# Fitting a minibinder to a helical surface of an acetyltransferase

The binder covers two helices and the loops beside them, where small and hydrophobic side chains lie among polar and charged ones. This surface belongs to the target, ribosomal-protein-S5p-alanine acetyltransferase from Fusibacter.

Target sequence: MIFIENEHIKCRATLSADLEFVKTAEGDAENSRFVSQWTVSQHLAAIGDEDQMHITIEDSKTGKKVGYMLVAGLKNNNNNIELRRIVITDKGHGYGRQAFILMKQYIFDELKAHRLWLDVKTYNERGRHLYKSEGFVEEGIMRESTFYNGQYDSMVIMSILEHEYREFVHML

Starting minibinder, 66 residues: MRRKLTRREFAKLLAAFDNELEELLPKLSESEMIRFFEVLEALAESGRIDEVEYYIKEVIKRFKNR

Co-folded model of the target and the binder:
């Protein structure tokens, strides 16, 4: 199932056969400090969960897998949807920006979300800058809310509202 | 009487093999991986739980030294 695509990327449902790619992508040294490691069974549970979307990102021209996303909250009664993960394996080619463009379009236009939100480690300066450039607003900090590699890390909560998405798209 | 496993039940069954699956999956080609999961899902849909576990163990054994 293809959720959304443009001339650059295709966002499709992850298949069980994609899980080695997904595991490799999340385990890469550049990603592992920002993305928790899930087991095969955790990924399979997410693929089968009606509240979640497990998304594989492909280059539209070559069919090469270039990343994956996890979205949650499809059953949320307040129309709040979480971007739980985004991992790009082929960096420097604009796939991340294209993924955000298409994800926002799908989430607000097709899923009819009111609020799209995420969290990001406070020290992930590149990620925070990217999300701000995509229209996300910092809401606050969850102090020492996650444990990774022997330490507690704080998470910044960021979000974009439907009307902000509409205004952002209109001004482009 | 056999019944279809829910997706949650299937994932829970597979959780017992997570360490083995993490060792196994890198050893499989793409076509082997597709076949492996097609067989697992077919067994789960038919409610053949004992055969799901047996099949996982046999594939792990077959590819152990690859």
């Amino acid at each position: 199932m293809i959720f959304i695509e443009n001339e650059h990327i295709k966002c499709r449902a992850t298949l069980s056969a994609d899980l080695e790619f997904v595991k490799t992508a999340e385990g890469d040294a550049e990603n592992s400090r920002f993305v928790s490691q899930w087991t095969v069974s955790q990924h399979l549970a997410a693929i089968g969960d009606e509240d979640q979307m497990h998304i594989t990102i492909e280059d539209s021209k070559t069919g090469k897998k270039v990343g994956y996303m996890l979205v949650a909250g499809l059953k949320n009664n307040n129309n709040n949807i979480e971007l739980r993960r985004i991992v790009i394996t082929d960096k420097g080619h604009g796939y991340g920006r294209q993924a955000f463009i298409l994800m926002k379009q799908y989430i607000f236009d097709e899923l009819k979300a009111h609020r799209l939100w995420l969290d990001v480690k406070t020290y992930n300066e590149r990620g925070r800058h990217l999300y701000k450039s995509e229209g996300f607003v910092e809401e606050g900090i969850m102090r020492e809310s996650t444990f990774y590699n022997g330490q507690y890390d704080s998470m910044v909560i960021m979000s974009i509202l439907e009307h902000e998405y509409r205004e952002f798209v209109h001004m482009l | 009487m056999r019944r279809k496993l829910t997706r949650r039940e299937f994932a829970k069954l597979l959780a017992a093999f997570d360490n083995e699956l993490e060792e196994l999956l890198p050893k499989l080609s793409e076509s082997e991986m597709i076949r492996f999961f097609e067989v697992l899902e077919a067994l789960a849909e038919s409610g053949r739980i004992d055969e799901v576990e047996y099949y996982i163990k046999e594939v792990i054994k077959r590819f152990k030294n690859r």

Every complex here is a computed model, and every binding outcome is a prediction from it, not a measurement. Each step modifies the template, the best design so far. Residues belong to the binder unless labelled as the target's.

## Around target L44 and the neighboring polar contacts

Step 1 replaces R with Y at position 7, M with G at 33 and I with T at 34. R7 rests on target G48, M33 lies against target A17 and E20, and I34 grazes target A17. The replacements seem to help predicted binding greatly, and this variant becomes the template.

Y7 covers target L44, I47 and G48, while G33 and T34 make only glancing contact. F10 and L14 gain target L44, L25 moves from target V40 to K23, and P26 leaves target E20. An aromatic ring plausibly suits the hydrophobic patch better than arginine, but no single replacement can take the credit.

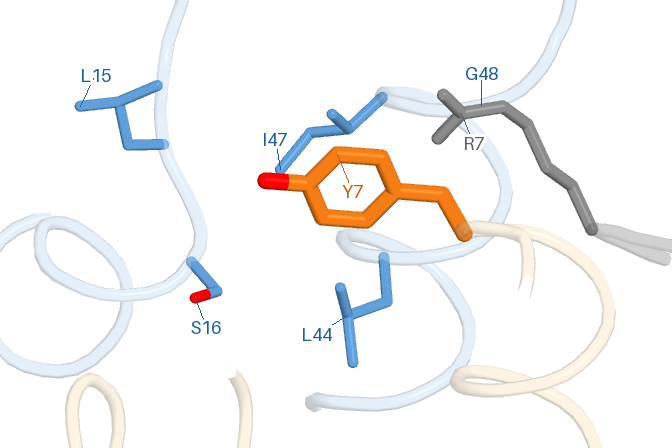
R to Y at position 7 beside target L44, I47 and G48, with the old side chain gray, the new one orange and target residues blue. The close-ups each come from a single predicted structure, whose polar contacts are dashed; some don't hold up in repeat predictions, and the text doesn't count them.

Step 2 tries L to M at position 14, L to E at 25 and E to D at 41. The leucines touch target L44 and K23 respectively, and E41 hydrogen-bonds to target S16. Here the replacements sharply lower predicted binding. No reliable placement emerges; poorer hydrophobic packing and a shorter reach toward target S16 are both possible causes.

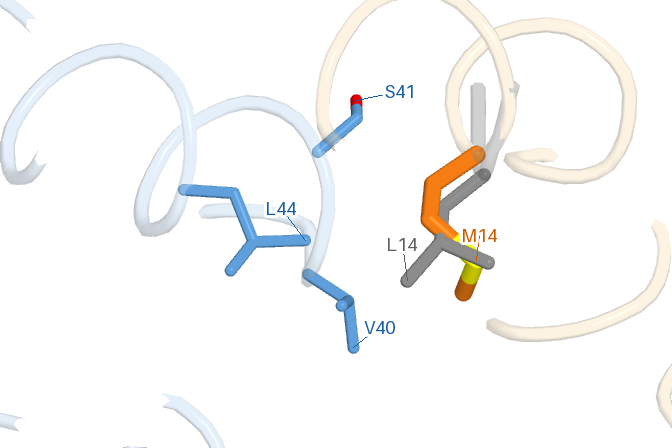
L to M at position 14, near target V40, S41 and L44.

Step 3 makes A to R at position 11, L to F at 14 and E to P at 22. A11 sits against target L44 and A45, L14 touches target L44, and E22 forms a salt bridge with target K23. In the model, this variant looks like a much worse binder than the template, and its placement is uncertain. The larger side chains may crowd the interface, and proline may disrupt helix 2.

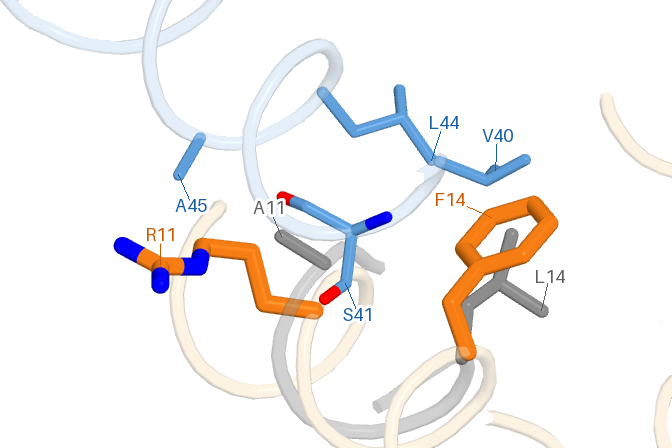
A to R at position 11 and L to F at 14, laid onto the template's pose near target V40, S41, L44 and A45.

## Beside target E20, K23 and K65

Step 4 combines L to I at position 13, E to D at 22 and E to G at 30. L13 has no stable target contact, E22 pairs with target K23, and E30 brushes target E20 and K65. Predicted affinity after these replacements is reduced. D22 keeps the salt bridge, while G30 only skims target E20. Glycine may loosen helix 3 or forfeit attraction to target K65, though this step cannot separate the causes.

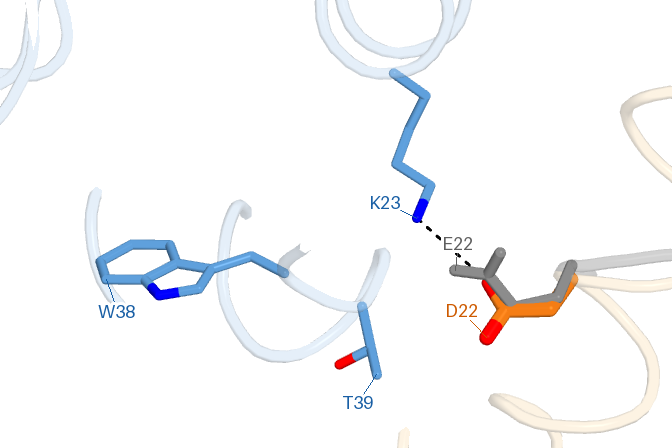
E to D at position 22, near target K23, W38 and T39.

Step 5 tries L to Y at position 28, E to L at 30 and E to T at 41. Loop residue L28 grazes target E20, E30 lightly touches target E20 and K65, and E41 bonds to target S16. The variant is predicted to bind far worse and finds no dependable orientation. Removing both glutamates may cost useful polar interactions.

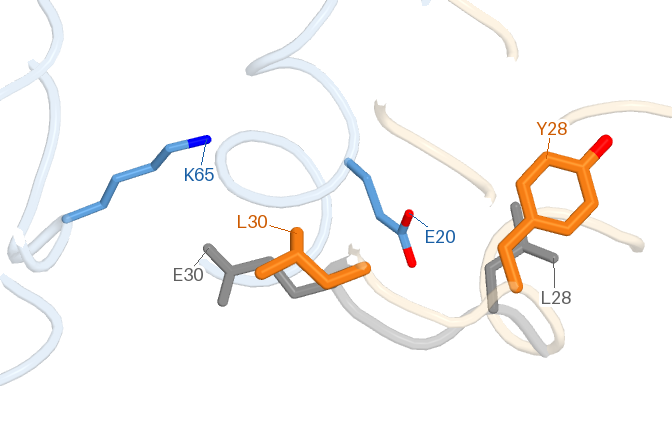
E to L at position 30 and L to Y at 28, near target E20 and K65.

## Binder helix 2, from target S41 to K23

Step 6 makes one replacement, D to K at position 18. D18 hydrogen-bonds to target T39 and S41, including the latter's backbone. The replacement seems to hurt predicted binding severely, leaving no trustworthy arrangement. Aspartate is well suited to accepting bonds from hydroxyls and backbone amides near the start of a helix, a job lysine's side chain cannot do, which probably explains the loss.

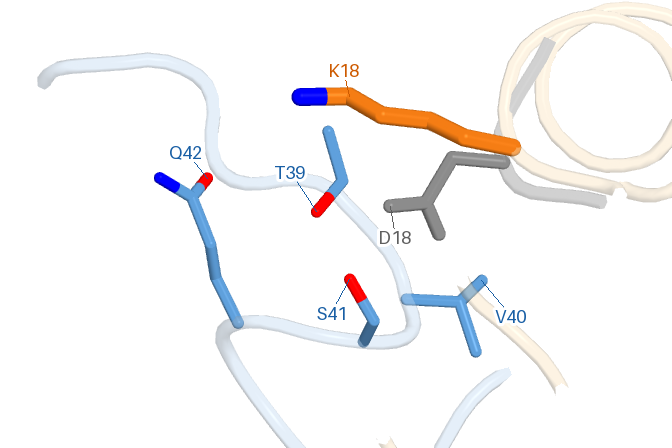
D to K at position 18, laid onto the template's pose near target T39, V40, S41 and Q42.

Step 7 combines A to K at position 15, D to A at 18 and L to I at 25. A15 just reaches target S41, D18 bonds to target T39 and S41, and L25 leans on target K23. Here the replacements lower modelled binding steeply, and the binder's position is unresolved. Losing the aspartate's hydrogen bonds is a likely cause, though the other replacements may contribute.

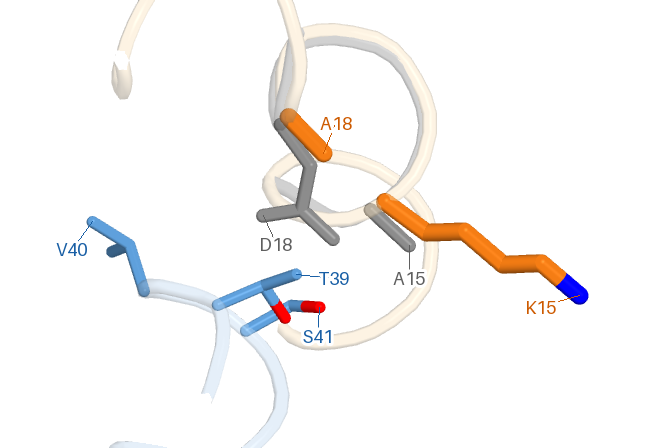
D to A at position 18 and A to K at 15, laid onto the template's pose near target T39, V40 and S41.

Step 8 changes L to F at position 25, where leucine lies against target K23. The modelled variant looks like a worse binder than the template. F25 touches both target E20 and K23, but D18 loses its bond to the backbone of target S41. The bulky ring may nudge helix 2, gaining one contact at the expense of a more valuable one.

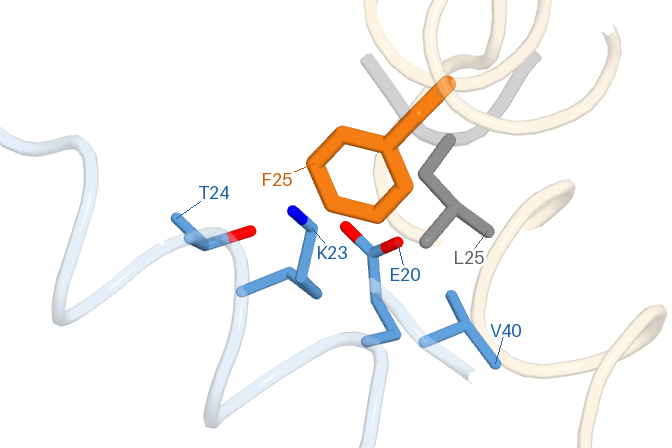
L to F at position 25, near target E20, K23, T24 and V40.

## The edges of the interface

Step 9 changes L to I at position 5, a loop residue with no persistent target contact. Predicted affinity is improved, and I5 joins the template. It also stays off the target, but Y7 and F10 gain target S16, and E30 forms a salt bridge with target K65. Y7 loses target G48, and F37 loses target E20. The effect is presumably indirect, perhaps through how helix 1 sits.

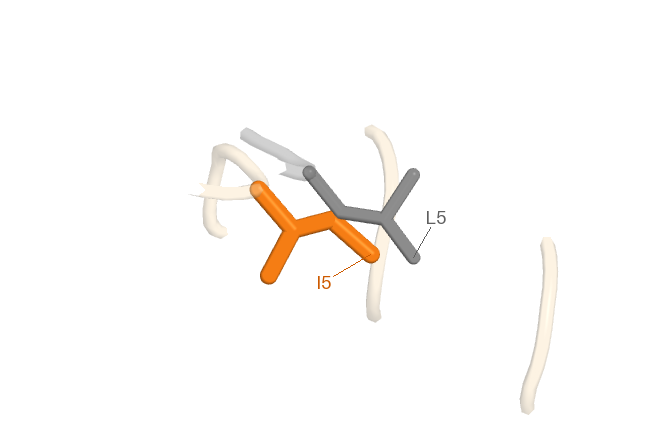
L to I at position 5, with no target residue close enough to draw.

Step 10 changes E to G at position 30, the partner of target K65. This variant is predicted to bind worse. G30 merely brushes target E20, the salt bridge disappears, and T34 loses a hydrogen bond to the backbone of target A17. Lost charge and a more flexible helix could both matter, as they may have in step 4.

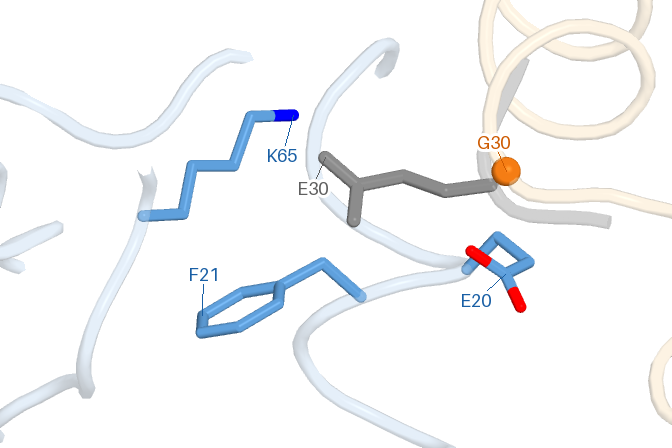
E to G at position 30, near target E20, F21 and K65.

## Around target S16, V40 and K23

Step 11 makes D to K at position 18, E to D at 22 and F to V at 37. D18 bonds to target T39 and S41, E22 pairs with target K23, and F37 covers target S16, L19 and V40. The combination seems to hurt predicted binding badly, with no convincing bound arrangement. Lysine at 18 did comparable harm alone, so this says little about the other two replacements.

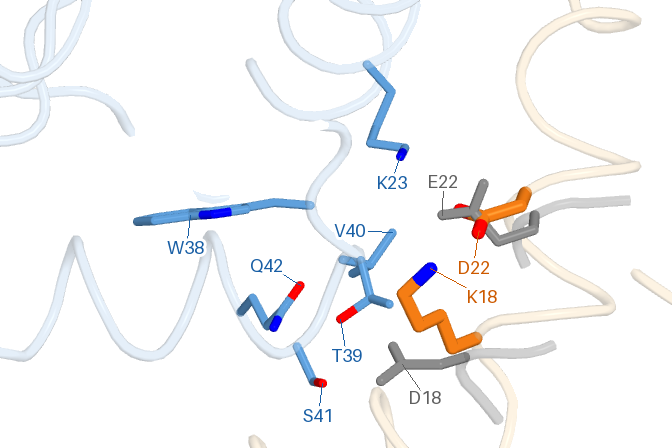
D to K at position 18 and E to D at 22, laid onto the template's pose near target K23, T39 and S41.

Step 12 changes F to P at position 10, whose ring rests on target S16 and L44. Here the replacement greatly lowers predicted binding. The binder shifts, and P10 holds no lasting target contact. L25 gains target V40, but Y7 leaves target S16, and A11 and L14 leave target L44. Besides removing the aromatic ring, proline probably distorts helix 1.

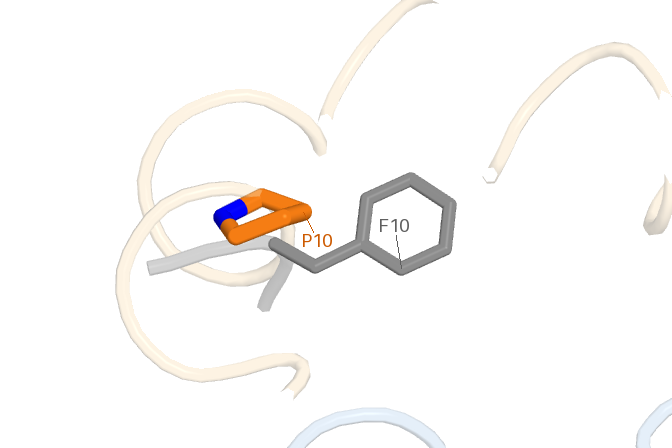
F to P at position 10, with the old binder laid onto the new pose and no target residue close enough to draw.

Step 13 changes F to L at position 37, which touches target S16, L19 and V40. The variant looks like a far worse binder than the template in the prediction, and it cannot be placed reliably. Leucine is also hydrophobic, so the ring's size and flat shape appear to matter.

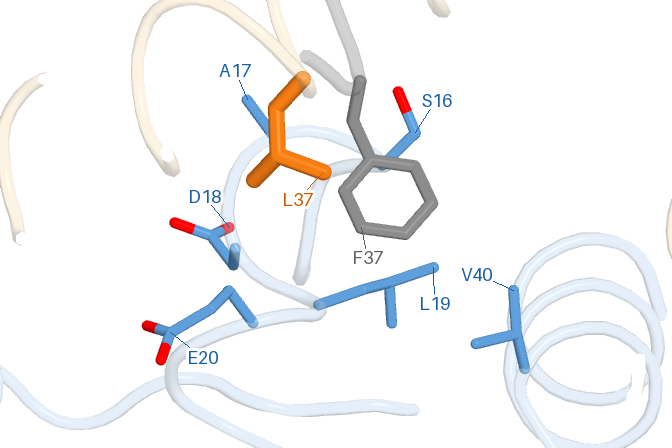
F to L at position 37, laid onto the template's pose near target S16, L19 and V40.

Step 14 combines R to M at position 8, D to E at 18 and L to F at 28. R8 grazes target G48, D18 bonds to target T39 and S41, and L28 skims target E20. Computed affinity is greatly reduced, and no clear binding mode emerges. Glutamate keeps the charge but may be too long for the same hydrogen bonds, although its effect is not isolated.

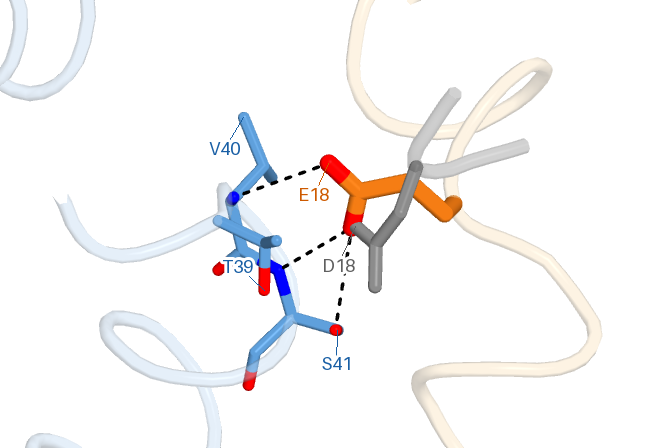
D to E at position 18, near target T39, V40 and S41.

Step 15 changes F to L at position 10, which contacts target S16 and L44. The variant is expected to bind worse. L10 keeps only target L44. Elsewhere, Y7 gains a bond to the backbone of target S16, E22 meets target T39 and F37 meets target E20. However, D18 stops packing against target S41, E30 loses its salt bridge, and T34 loses its bond to target A17. The smaller side chain may let the interface settle less favorably.

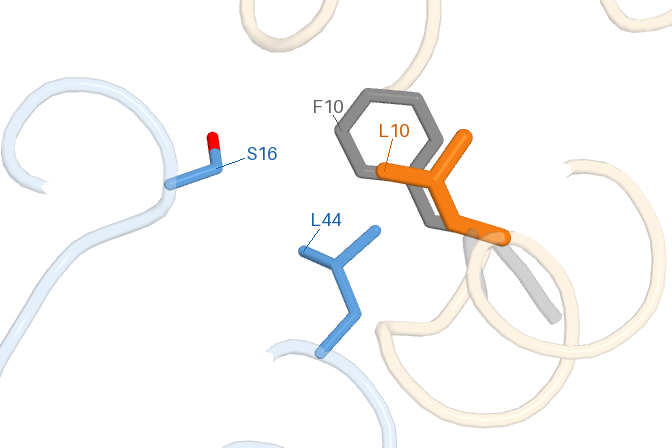
F to L at position 10, near target S16 and L44.

Step 16 makes E to D at position 22, V to T at 39 and I to K at 49. E22 pairs with target K23, while V39 in helix 3 and I49 in helix 4 have no regular target contact. The replacements seem to help predicted binding, and all three enter the template. D22 keeps the salt bridge, the binder's T39 and K49 stay off the target, and Y7 loses target S16. These contacts do not explain the gain.

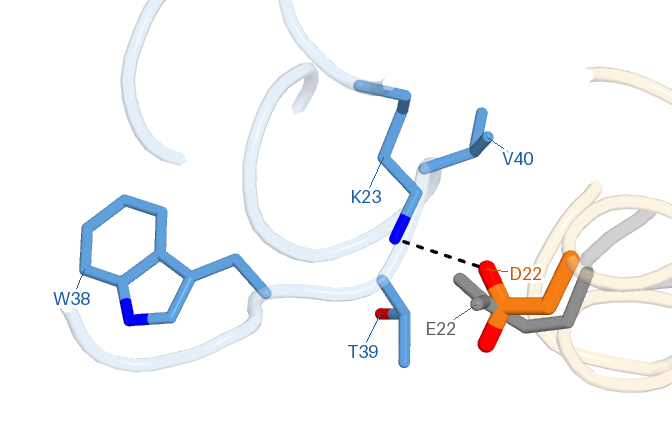
E to D at position 22, near target K23, W38, T39 and V40.

Step 17 tries F to L at position 37 on the updated template, where the ring still covers target S16, L19 and V40. Here the replacement lowers predicted binding drastically. The binder sits differently, with L37 against target L15 and S16, suggesting that the ring helps set its orientation.

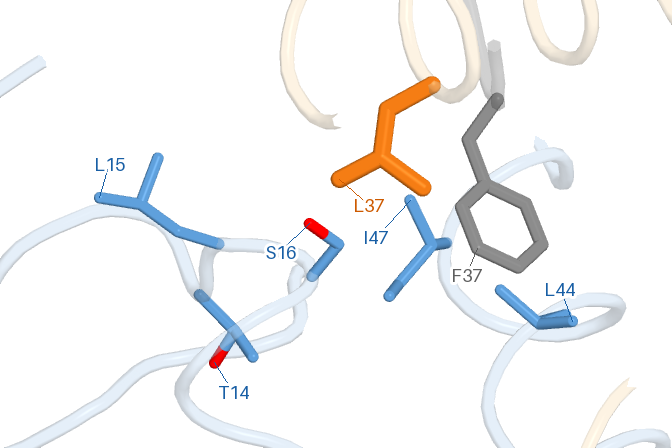
F to L at position 37, with the old binder laid onto the new pose near target T14, L15, S16, L44 and I47.

## The whole interface

The best design comes from step 16 and is predicted to bind far better than the start, with a confidently modelled interface. It carries Y7, G33 and T34 from step 1, I5 from step 9, and D22, T39 and K49 from step 16.

Final sequence: MRRKITYREFAKLLAAFDNELDELLPKLSESEGTRFFETLEALAESGRKDEVEYYIKEVIKRFKNR

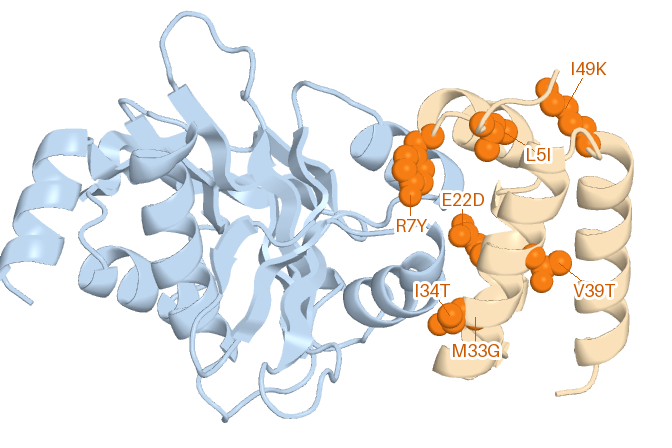
The final complex, with the target pale blue, the binder pale orange and side chains that differ from the start as orange spheres.

The predictions favor a hydrophobic face on helix 1 around target L44, made of aromatic Y7 and F10, small A11 and aliphatic L14. Single replacements argue most strongly for phenylalanine at 37, against target S16, L19 and V40, and for aspartate at 18, bonding to target T39 and S41.

Around these, the favored design keeps L21 on target V40 and L25 on target K23. Acidic side chains at 22 and 30 pair with target K23 and K65, while T34 and E41 hydrogen-bond to target A17 and S16 respectively. The predictions disfavor a positive charge at 18, leucine in place of the rings at 10 and 37, a ring at 25, glycine at 30, and proline within the contacting part of helix 1.